User: I have a nanobody aimed at the cyclin-dependent kinases regulatory subunit from Naegleria.

Target: MSEDISKEFNYSDKYYDDQNEYRHVTLPREFGNRVFKHFDGKLLAEEEWRGIGIEMSRGWVHYGYSPSEHHILLFYRKFSGNGVTPRVKQEQQYQKIIEERETL

Starting nanobody: QVQLVESGGGLVQAGGSLRLSCAVSGRTSSALITGWFRQAPGKEREFVATINWIEGETLYADSVKGRFTISRDTAKNMVFLQMNSLKIEDTALYYCAVARNLRSSNLRDPSSYNYWGQGTQVTVSS

A model of the two together, with the target as the first chain:
Amino acid sequence: MSEDISKEFNYSDKYYDDQNEYRHVTLPREFGNRVFKHFDGKLLAEEEWRGIGIEMSRGWVHYGYSPSEHHILLFYRKFSGNGVTPRVKQEQQYQKIIEERETL
Amino acid sequence: QVQLVESGGGLVQAGGSLRLSCAVSGRTSSALITGWFRQAPGKEREFVATINWIEGETLYADSVKGRFTISRDTAKNMVFLQMNSLKIEDTALYYCAVARNLRSSNLRDPSSYNYWGQGTQVTVSS
Repeated sequence: MSEDISKEFNYSDKYYDDQNEYRHVTLPREFGNRVFKHFDGKLLAEEEWRGIGIEMSRGWVHYGYSPSEHHILLFYRKFSGNGVTPRVKQEQQYQKIIEERETL
Repeated sequence: QVQLVESGGGLVQAGGSLRLSCAVSGRTSSALITGWFRQAPGKEREFVATINWIEGETLYADSVKGRFTISRDTAKNMVFLQMNSLKIEDTALYYCAVARNLRSSNLRDPSSYNYWGQGTQVTVSS
């Protein structure tokens, strides 16, 4: 009996650089390897990764597979929050602390 | 976008065999499910068979189980319907169709399919 395989997908927490947010989606190993073969190792467009059952909000872009673990798909999206990413905010807070110490 | 072209229809005597082909072109990686449907004059389009390109699973209408076999050639992007022991009631225009979503809730329903061919006529005579 074919159960809905997408219930077994694992979605990572988000992580950030200066401009983007990232996450990865881990498919069951055998299913993920079949996906990799079907798409011939190419990147999946949004309708394609939605078609295999990945569910995420809009704007995510598949940009790679994890090396040697092709059942793990790597995604990025422009940061959608106000202002700057959490990483940039943390860096700004650090610089303010340094500036305060130097004015004393 | 995916394009579909059927071939292999024709006139055949009851009890005979026929093999339909569906050539899939364009963005072929989007073709996750391929199915065959048929429509007789004055009737609704009805499900015949499907094949899943990722997992290889097949599904058949009860009326064709044991007589029809769906298969694929991934290198050539083709799907086939082998029809054996044909009956007069198998007479119809046969369509291939593609779905882009493995999670479709009802692969027997034509509304689950995004792209369609123009059809190939199969006529079974006594």

How does it sit on the target?

Advisor: The model cannot place it with confidence, so there are no reliable contacts to describe. All structures and binding effects here are computed, and none is measured. Numbering runs sequentially along each chain, without an antibody scheme. Mutations are always in the nanobody, and each design is compared with the current lead, initially the starting sequence.

User: What does S29->G + S30->R + L32->F do?

Advisor: The design is less likely to bind, by the model. These mutations make CDR1, the first binding loop, more flexible, more positive and more aromatic. Neither version has a reliable pose, so contacts cannot explain the decline.

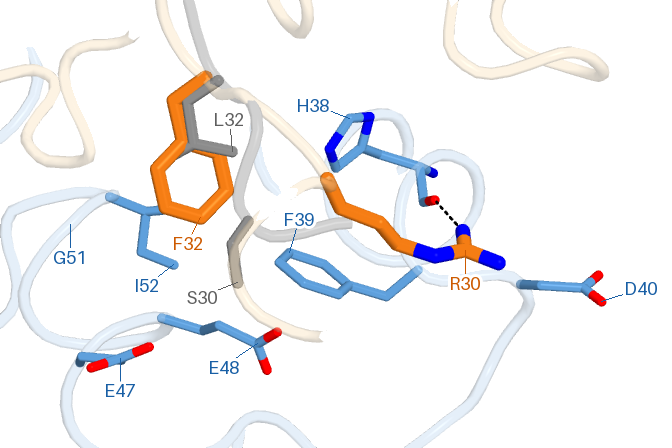
L32->F and S30->R near target H38, F39, E48 and I52, with old side chains gray, new ones orange and target residues blue. Here and below, any dashes link polar atoms that lie close in one sampled model; the text goes by what most predictions agree on, which may be fewer bonds.

User: And L32->W alone?

Advisor: It is predicted to destabilize the complex. Tryptophan is much bulkier than leucine, but with the nanobody still unplaced, crowding is only a guess.

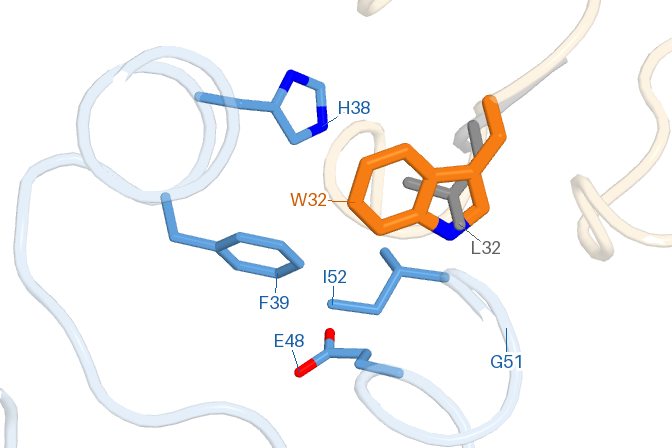
L32->W with target H38, F39, E48, G51 and I52.

User: How about R27->M + E57->S?

Advisor: By the model, this pair makes binding less likely. It removes a positive charge from CDR1 and a negative one from CDR2, with no dependable contacts to interpret before or after. The starting sequence remains the current lead.

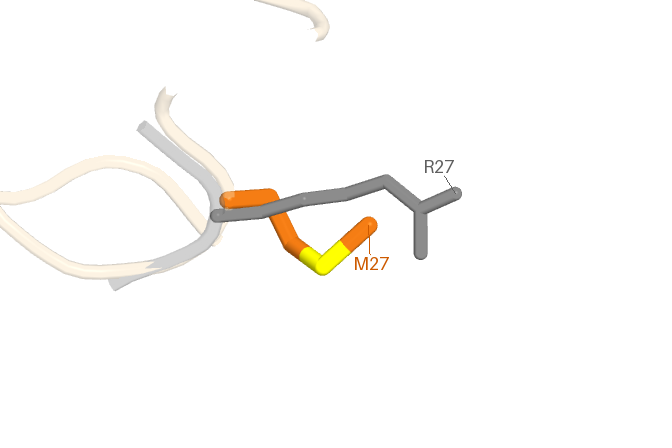
R27->M, with the old binder laid onto the new pose and no target residue close enough to draw.

User: What happens with S29->N + S104->P?

Advisor: Together they are predicted to stabilize the complex greatly, and this becomes the current lead. A defined pose appears, in which CDR1's N29 makes a backbone hydrogen bond with target H38 and rests against target F39. P104 has no consistent target contact, though proline may stiffen CDR3. Either mutation, or both, could be responsible.

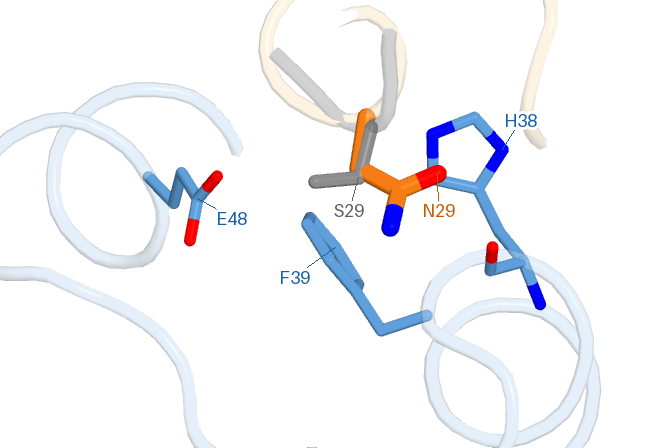
S29->N with target H38, F39 and E48.

User: What about I54->Y in CDR2?

Advisor: That design is far less likely to bind, by the model. I54 nestles against target F31 and H38, whereas with tyrosine the nanobody loses its defined pose. A long ring with a polar tip probably fits poorly where the compact, nonpolar isoleucine sits.

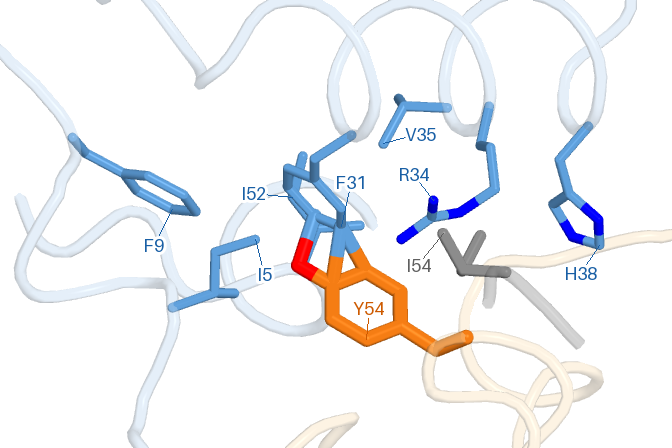
I54->Y with target F31, R34, V35, H38 and I52.

User: And A31->V in CDR1?

Advisor: This mutation is predicted to stabilize the complex, and it joins the current lead. A31 only grazes target H38, while V31 makes a backbone hydrogen bond with it. Nearby, nanobody S30 trades its hydrogen bond to target E48 for packing. Valine's side chain cannot hydrogen bond, so its branched shape may help by positioning the loop.

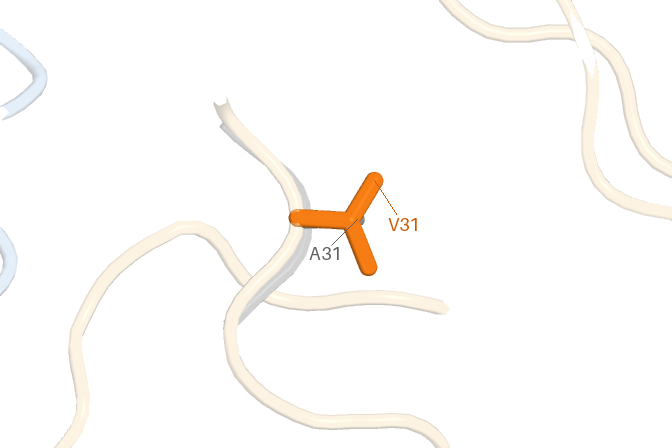
A31->V, with no target residue close enough to draw.

User: What does R100->P do in CDR3?

Advisor: The model makes this design less likely to bind. R100 forms a salt bridge with target E47, but proline merely brushes target G51, and nanobody S30 stops packing against target E48. Losing the charge pair is a plausible cause, although proline also constrains the backbone.

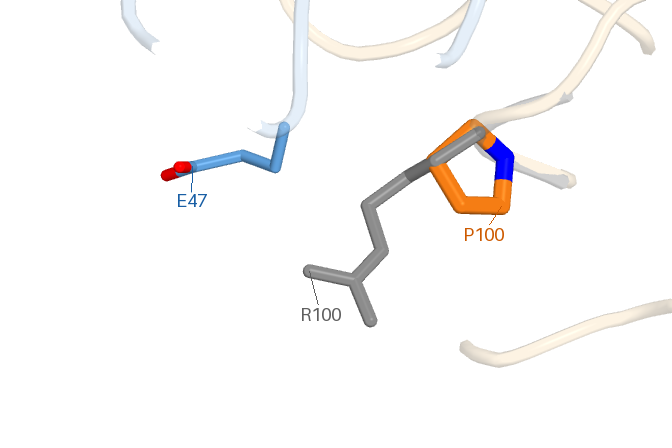
R100->P with target E47.

User: How does I54->Y + R100->N fare?

Advisor: It is predicted to destabilize the complex severely. In the current lead, I54 lies against target F31, V35 and H38, and R100 pairs with target E47. The mutant has no reliable pose. Tyrosine alone had that effect earlier, so this says little about asparagine.

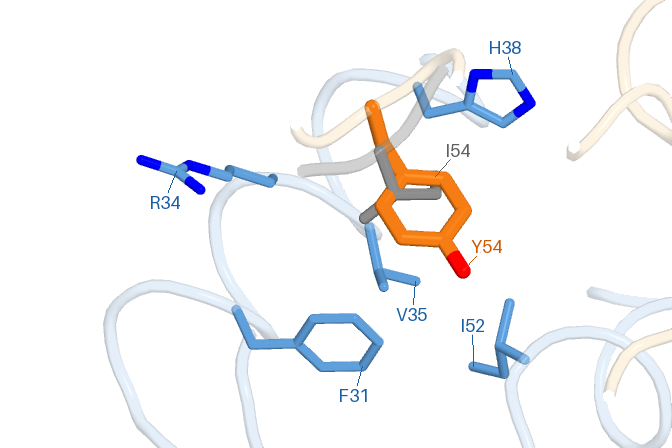
I54->Y laid onto the earlier design's pose, with target F31, R34, V35 and H38.

User: What about S30->D + V31->I + R103->F?

Advisor: Binding becomes much less likely, by the model, and the pose dissolves. Previously S30 leaned on target E48, V31 bonded to target H38, and R103 skimmed target E3, D4 and I5. Adding a negative charge and removing a positive one near acidic residues may both hurt, but neither can be separated from the larger side chain at 31.

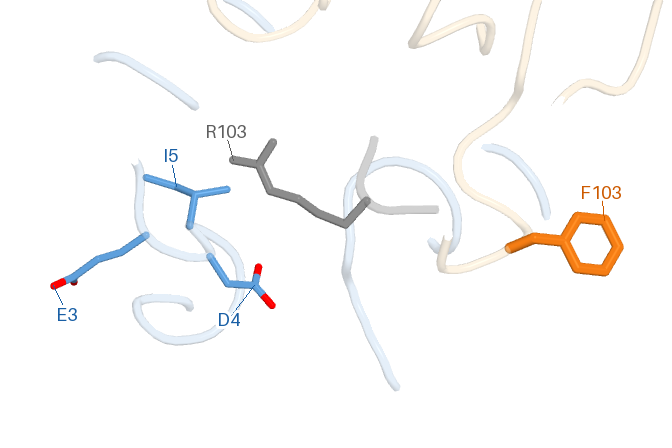
R103->F laid onto the earlier design's pose, with target E3, D4 and I5.

User: And W53->Y + I54->G + L102->I?

Advisor: A large destabilization of the complex is predicted. In the current lead, W53 and I54 both meet target H38, with I54 also covering target F31 and V35. CDR3's L102 packs against target F31 and I52 and shares a backbone-to-backbone hydrogen bond with target G51. The mutant sits differently, and none of its new residues keeps a stable contact. Shrinking or reshaping these side chains together probably undoes the hydrophobic fit.

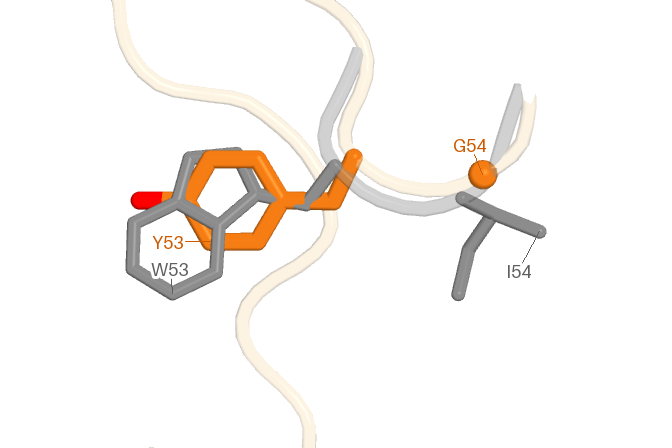
I54->G and W53->Y, with the old binder laid onto the new pose and no target residue close enough to draw.

User: What comes of R100->P + N101->G + L102->Y?

Advisor: This design is far less likely to bind, by the model, and cannot be placed confidently. The CDR3 stretch had supplied the salt bridge to target E47, a light touch from N101 on target G51, and L102's packing and hydrogen bond. R100->P alone costs less, suggesting that flexible glycine, bulky tyrosine or both add to the loss.

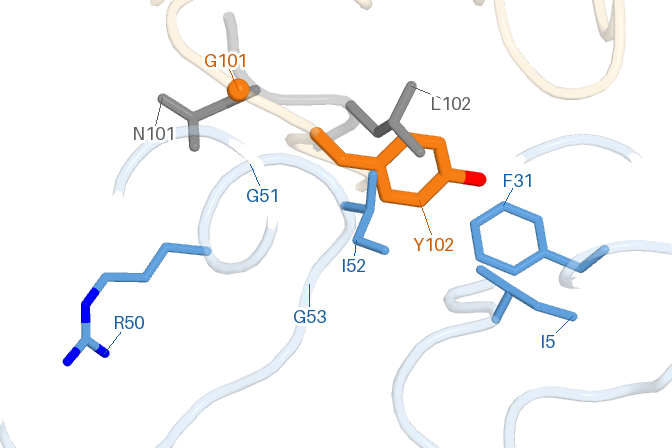
L102->Y and N101->G with target I5, F31, G51 and I52.

User: How about I54->F + N101->D + R103->K?

Advisor: These are predicted to destabilize the complex sharply. With no dependable pose, I54's packing is gone, as are the faint contacts of N101 with target G51 and R103 with the target's N-terminus. Phenylalanine fits the idea that rings are too bulky at 54, but the other mutations may contribute.

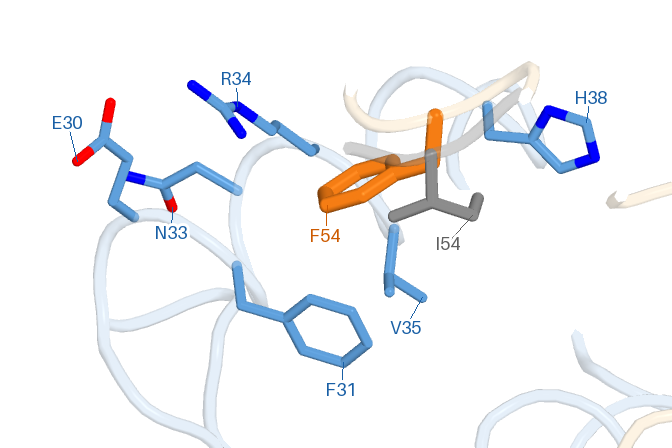
I54->F laid onto the earlier design's pose, with target F31, R34, V35 and H38.

User: What does R27->S + R100->H do?

Advisor: By the model, it leaves the design less likely to bind. Both arginines form salt bridges with target E47 in the current lead. S27 has no lasting contact, and the shorter, mostly neutral H100 only grazes target G51. The lost charge pairing is a reasonable explanation, though the share of each is unknown.

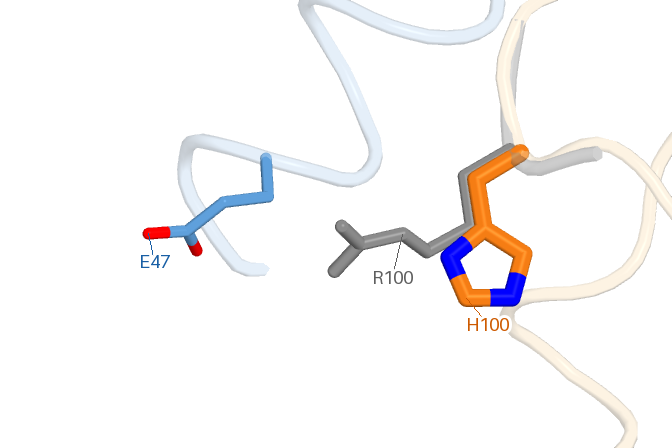
R100->H with target E47.

User: And S30->E + N101->S?

Advisor: The pair is predicted to destabilize the complex greatly. S30 had rested on target E48 and N101 had brushed target G51, but now no reliable pose remains. Glutamate beside E48 could be repelled, as aspartate may have been, although neither is tested alone.

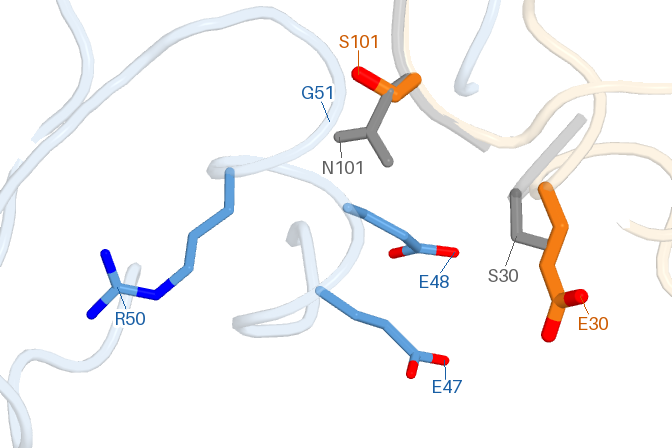
S30->E and N101->S with target E47, E48, R50 and G51.

User: What about I54->L + R100->Q?

Advisor: The design is much less likely to bind, by the model. L54 keeps isoleucine's packing against target F31, V35 and H38 and adds a backbone hydrogen bond with target R34. However, neutral Q100 only skims target E47 and G51, losing the salt bridge, and nanobody E55 comes away from target F31. The contacts don't fully explain so large a drop.

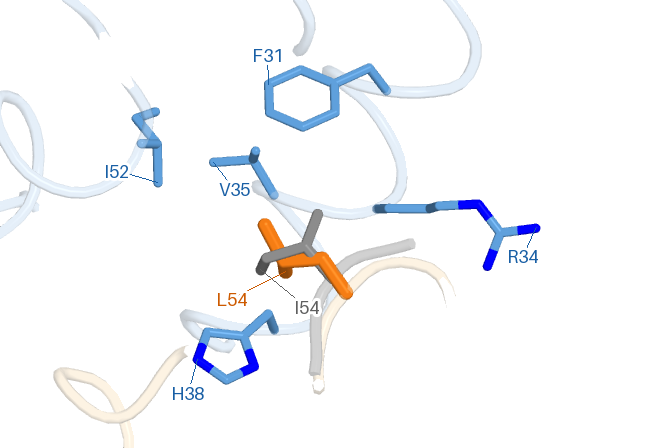
I54->L with target F31, R34, V35, H38 and I52.

User: How does E57->D + A99->G + N101->S fare?

Advisor: It is predicted to stabilize the complex, and all three mutations pass into the current lead. In CDR2, the shorter D57 keeps the hydrogen bond to target S2. Position 99 still lacks a consistent contact, and S101 brushes target G51 as asparagine did. These contacts don't explain the gain, which may come from loop shape. Serine being acceptable here does cast more suspicion on S30->E in the earlier pair.

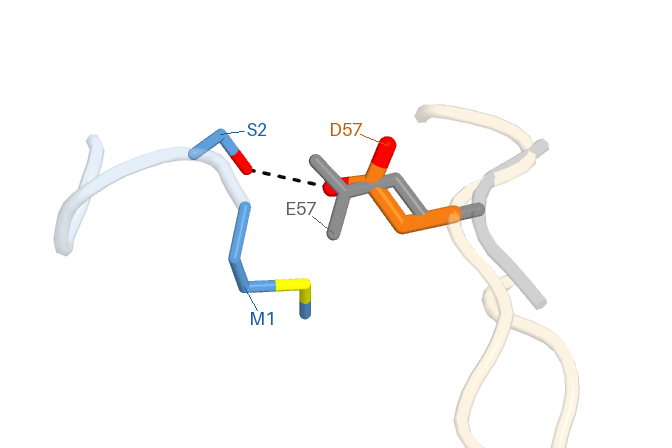
E57->D with target M1 and S2.

User: What happens with N29->S + S101->N?

Advisor: Binding is far less likely, by the model. The pose is lost, along with N29's hydrogen bond to target H38, its packing on target F39, and S101's slight contact with target G51. Earlier leads hold a pose with N101, so losing N29 is the likelier cause, though it is not isolated.

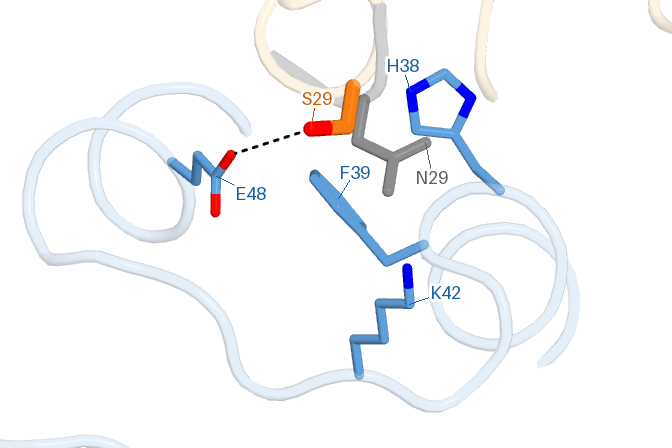
N29->S with target H38, F39, K42 and E48.

User: And V31->H + L32->I?

Advisor: They are predicted to destabilize the complex substantially. H31 loses valine's backbone hydrogen bond with target H38, while I32 packs against target H38, G51 and I52 as leucine does. Elsewhere, nanobody W53 leaves target H38, L102 leaves target I52, and R103 loses its bond to the backbone of target E3.

New contacts form between nanobody N52 and target M1, nanobody P104 and target D4, and nanobody R103 and target E55, the last a salt bridge. These peripheral gains apparently cannot offset the losses at the center.

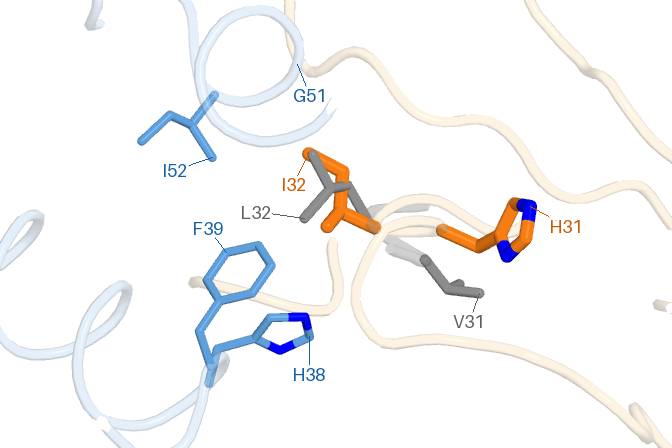
L32->I and V31->H with target H38, F39, G51 and I52.

User: What about V31->Y + I54->H + D57->Y?

Advisor: The model makes this design far less likely to bind. Rings replace V31 at target H38, I54 on the patch around target F31, and D57 at target S2, and no confident placement survives. Crowding is plausible, but no single mutation can be blamed.

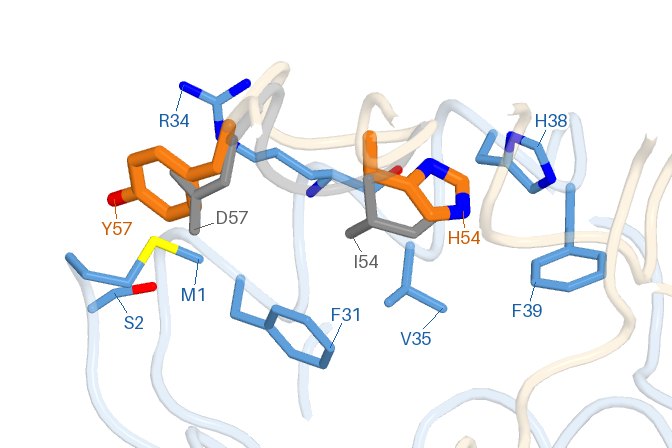
I54->H and D57->Y laid onto the earlier design's pose, with target M1, S2, F31, V35 and H38.

User: Which design is best overall?

Advisor: The one carrying S29->N + A31->V + E57->D + A99->G + N101->S + S104->P. By the model, it is far more likely to bind than the starting nanobody, although its interface is only moderately confident.

Final nanobody: QVQLVESGGGLVQAGGSLRLSCAVSGRTNSVLITGWFRQAPGKEREFVATINWIEGDTLYADSVKGRFTISRDTAKNMVFLQMNSLKIEDTALYYCAVGRSLRPSNLRDPSSYNYWGQGTQVTVSS

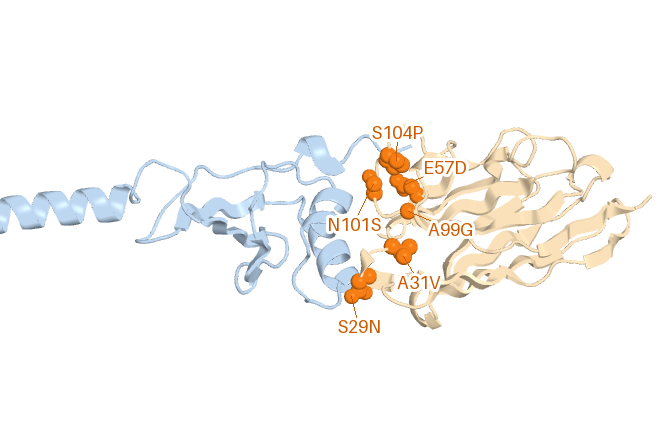
The whole final complex, with the target pale blue, the nanobody pale orange and side chains that differ from the start as orange spheres.

User: What does this target want from a binder?

Advisor: The predictions favor close packing on the helical surface formed by target F31, V35, H38, F39, G51 and I52. Target H38 is central. It makes backbone hydrogen bonds with nanobody N29 and V31 and packs against nanobody L32, W53 and I54. Favored choices are asparagine at 29, compact valine at 31, aromatic W53, and aliphatic side chains at 32, 54 and 102, with L102 also bonding to the backbone of target G51.

Around the edge, the predictions favor polar partners: small, neutral S30 at target E48, D57 at target S2, and R103 at target E3 and D4. Nanobody E55 adds packing on target F31. Arginine at 100 also looks worth keeping, though the salt bridges from R27 and R100 to target E47 belong to an earlier lead and are not among the final design's main contacts.

The model disfavors rings at 31, 32 and 54, acidic residues at 30, and replacing R100. Only L32->W, I54->Y and R100->P support those warnings as single mutations, and the rest are inferred from combinations.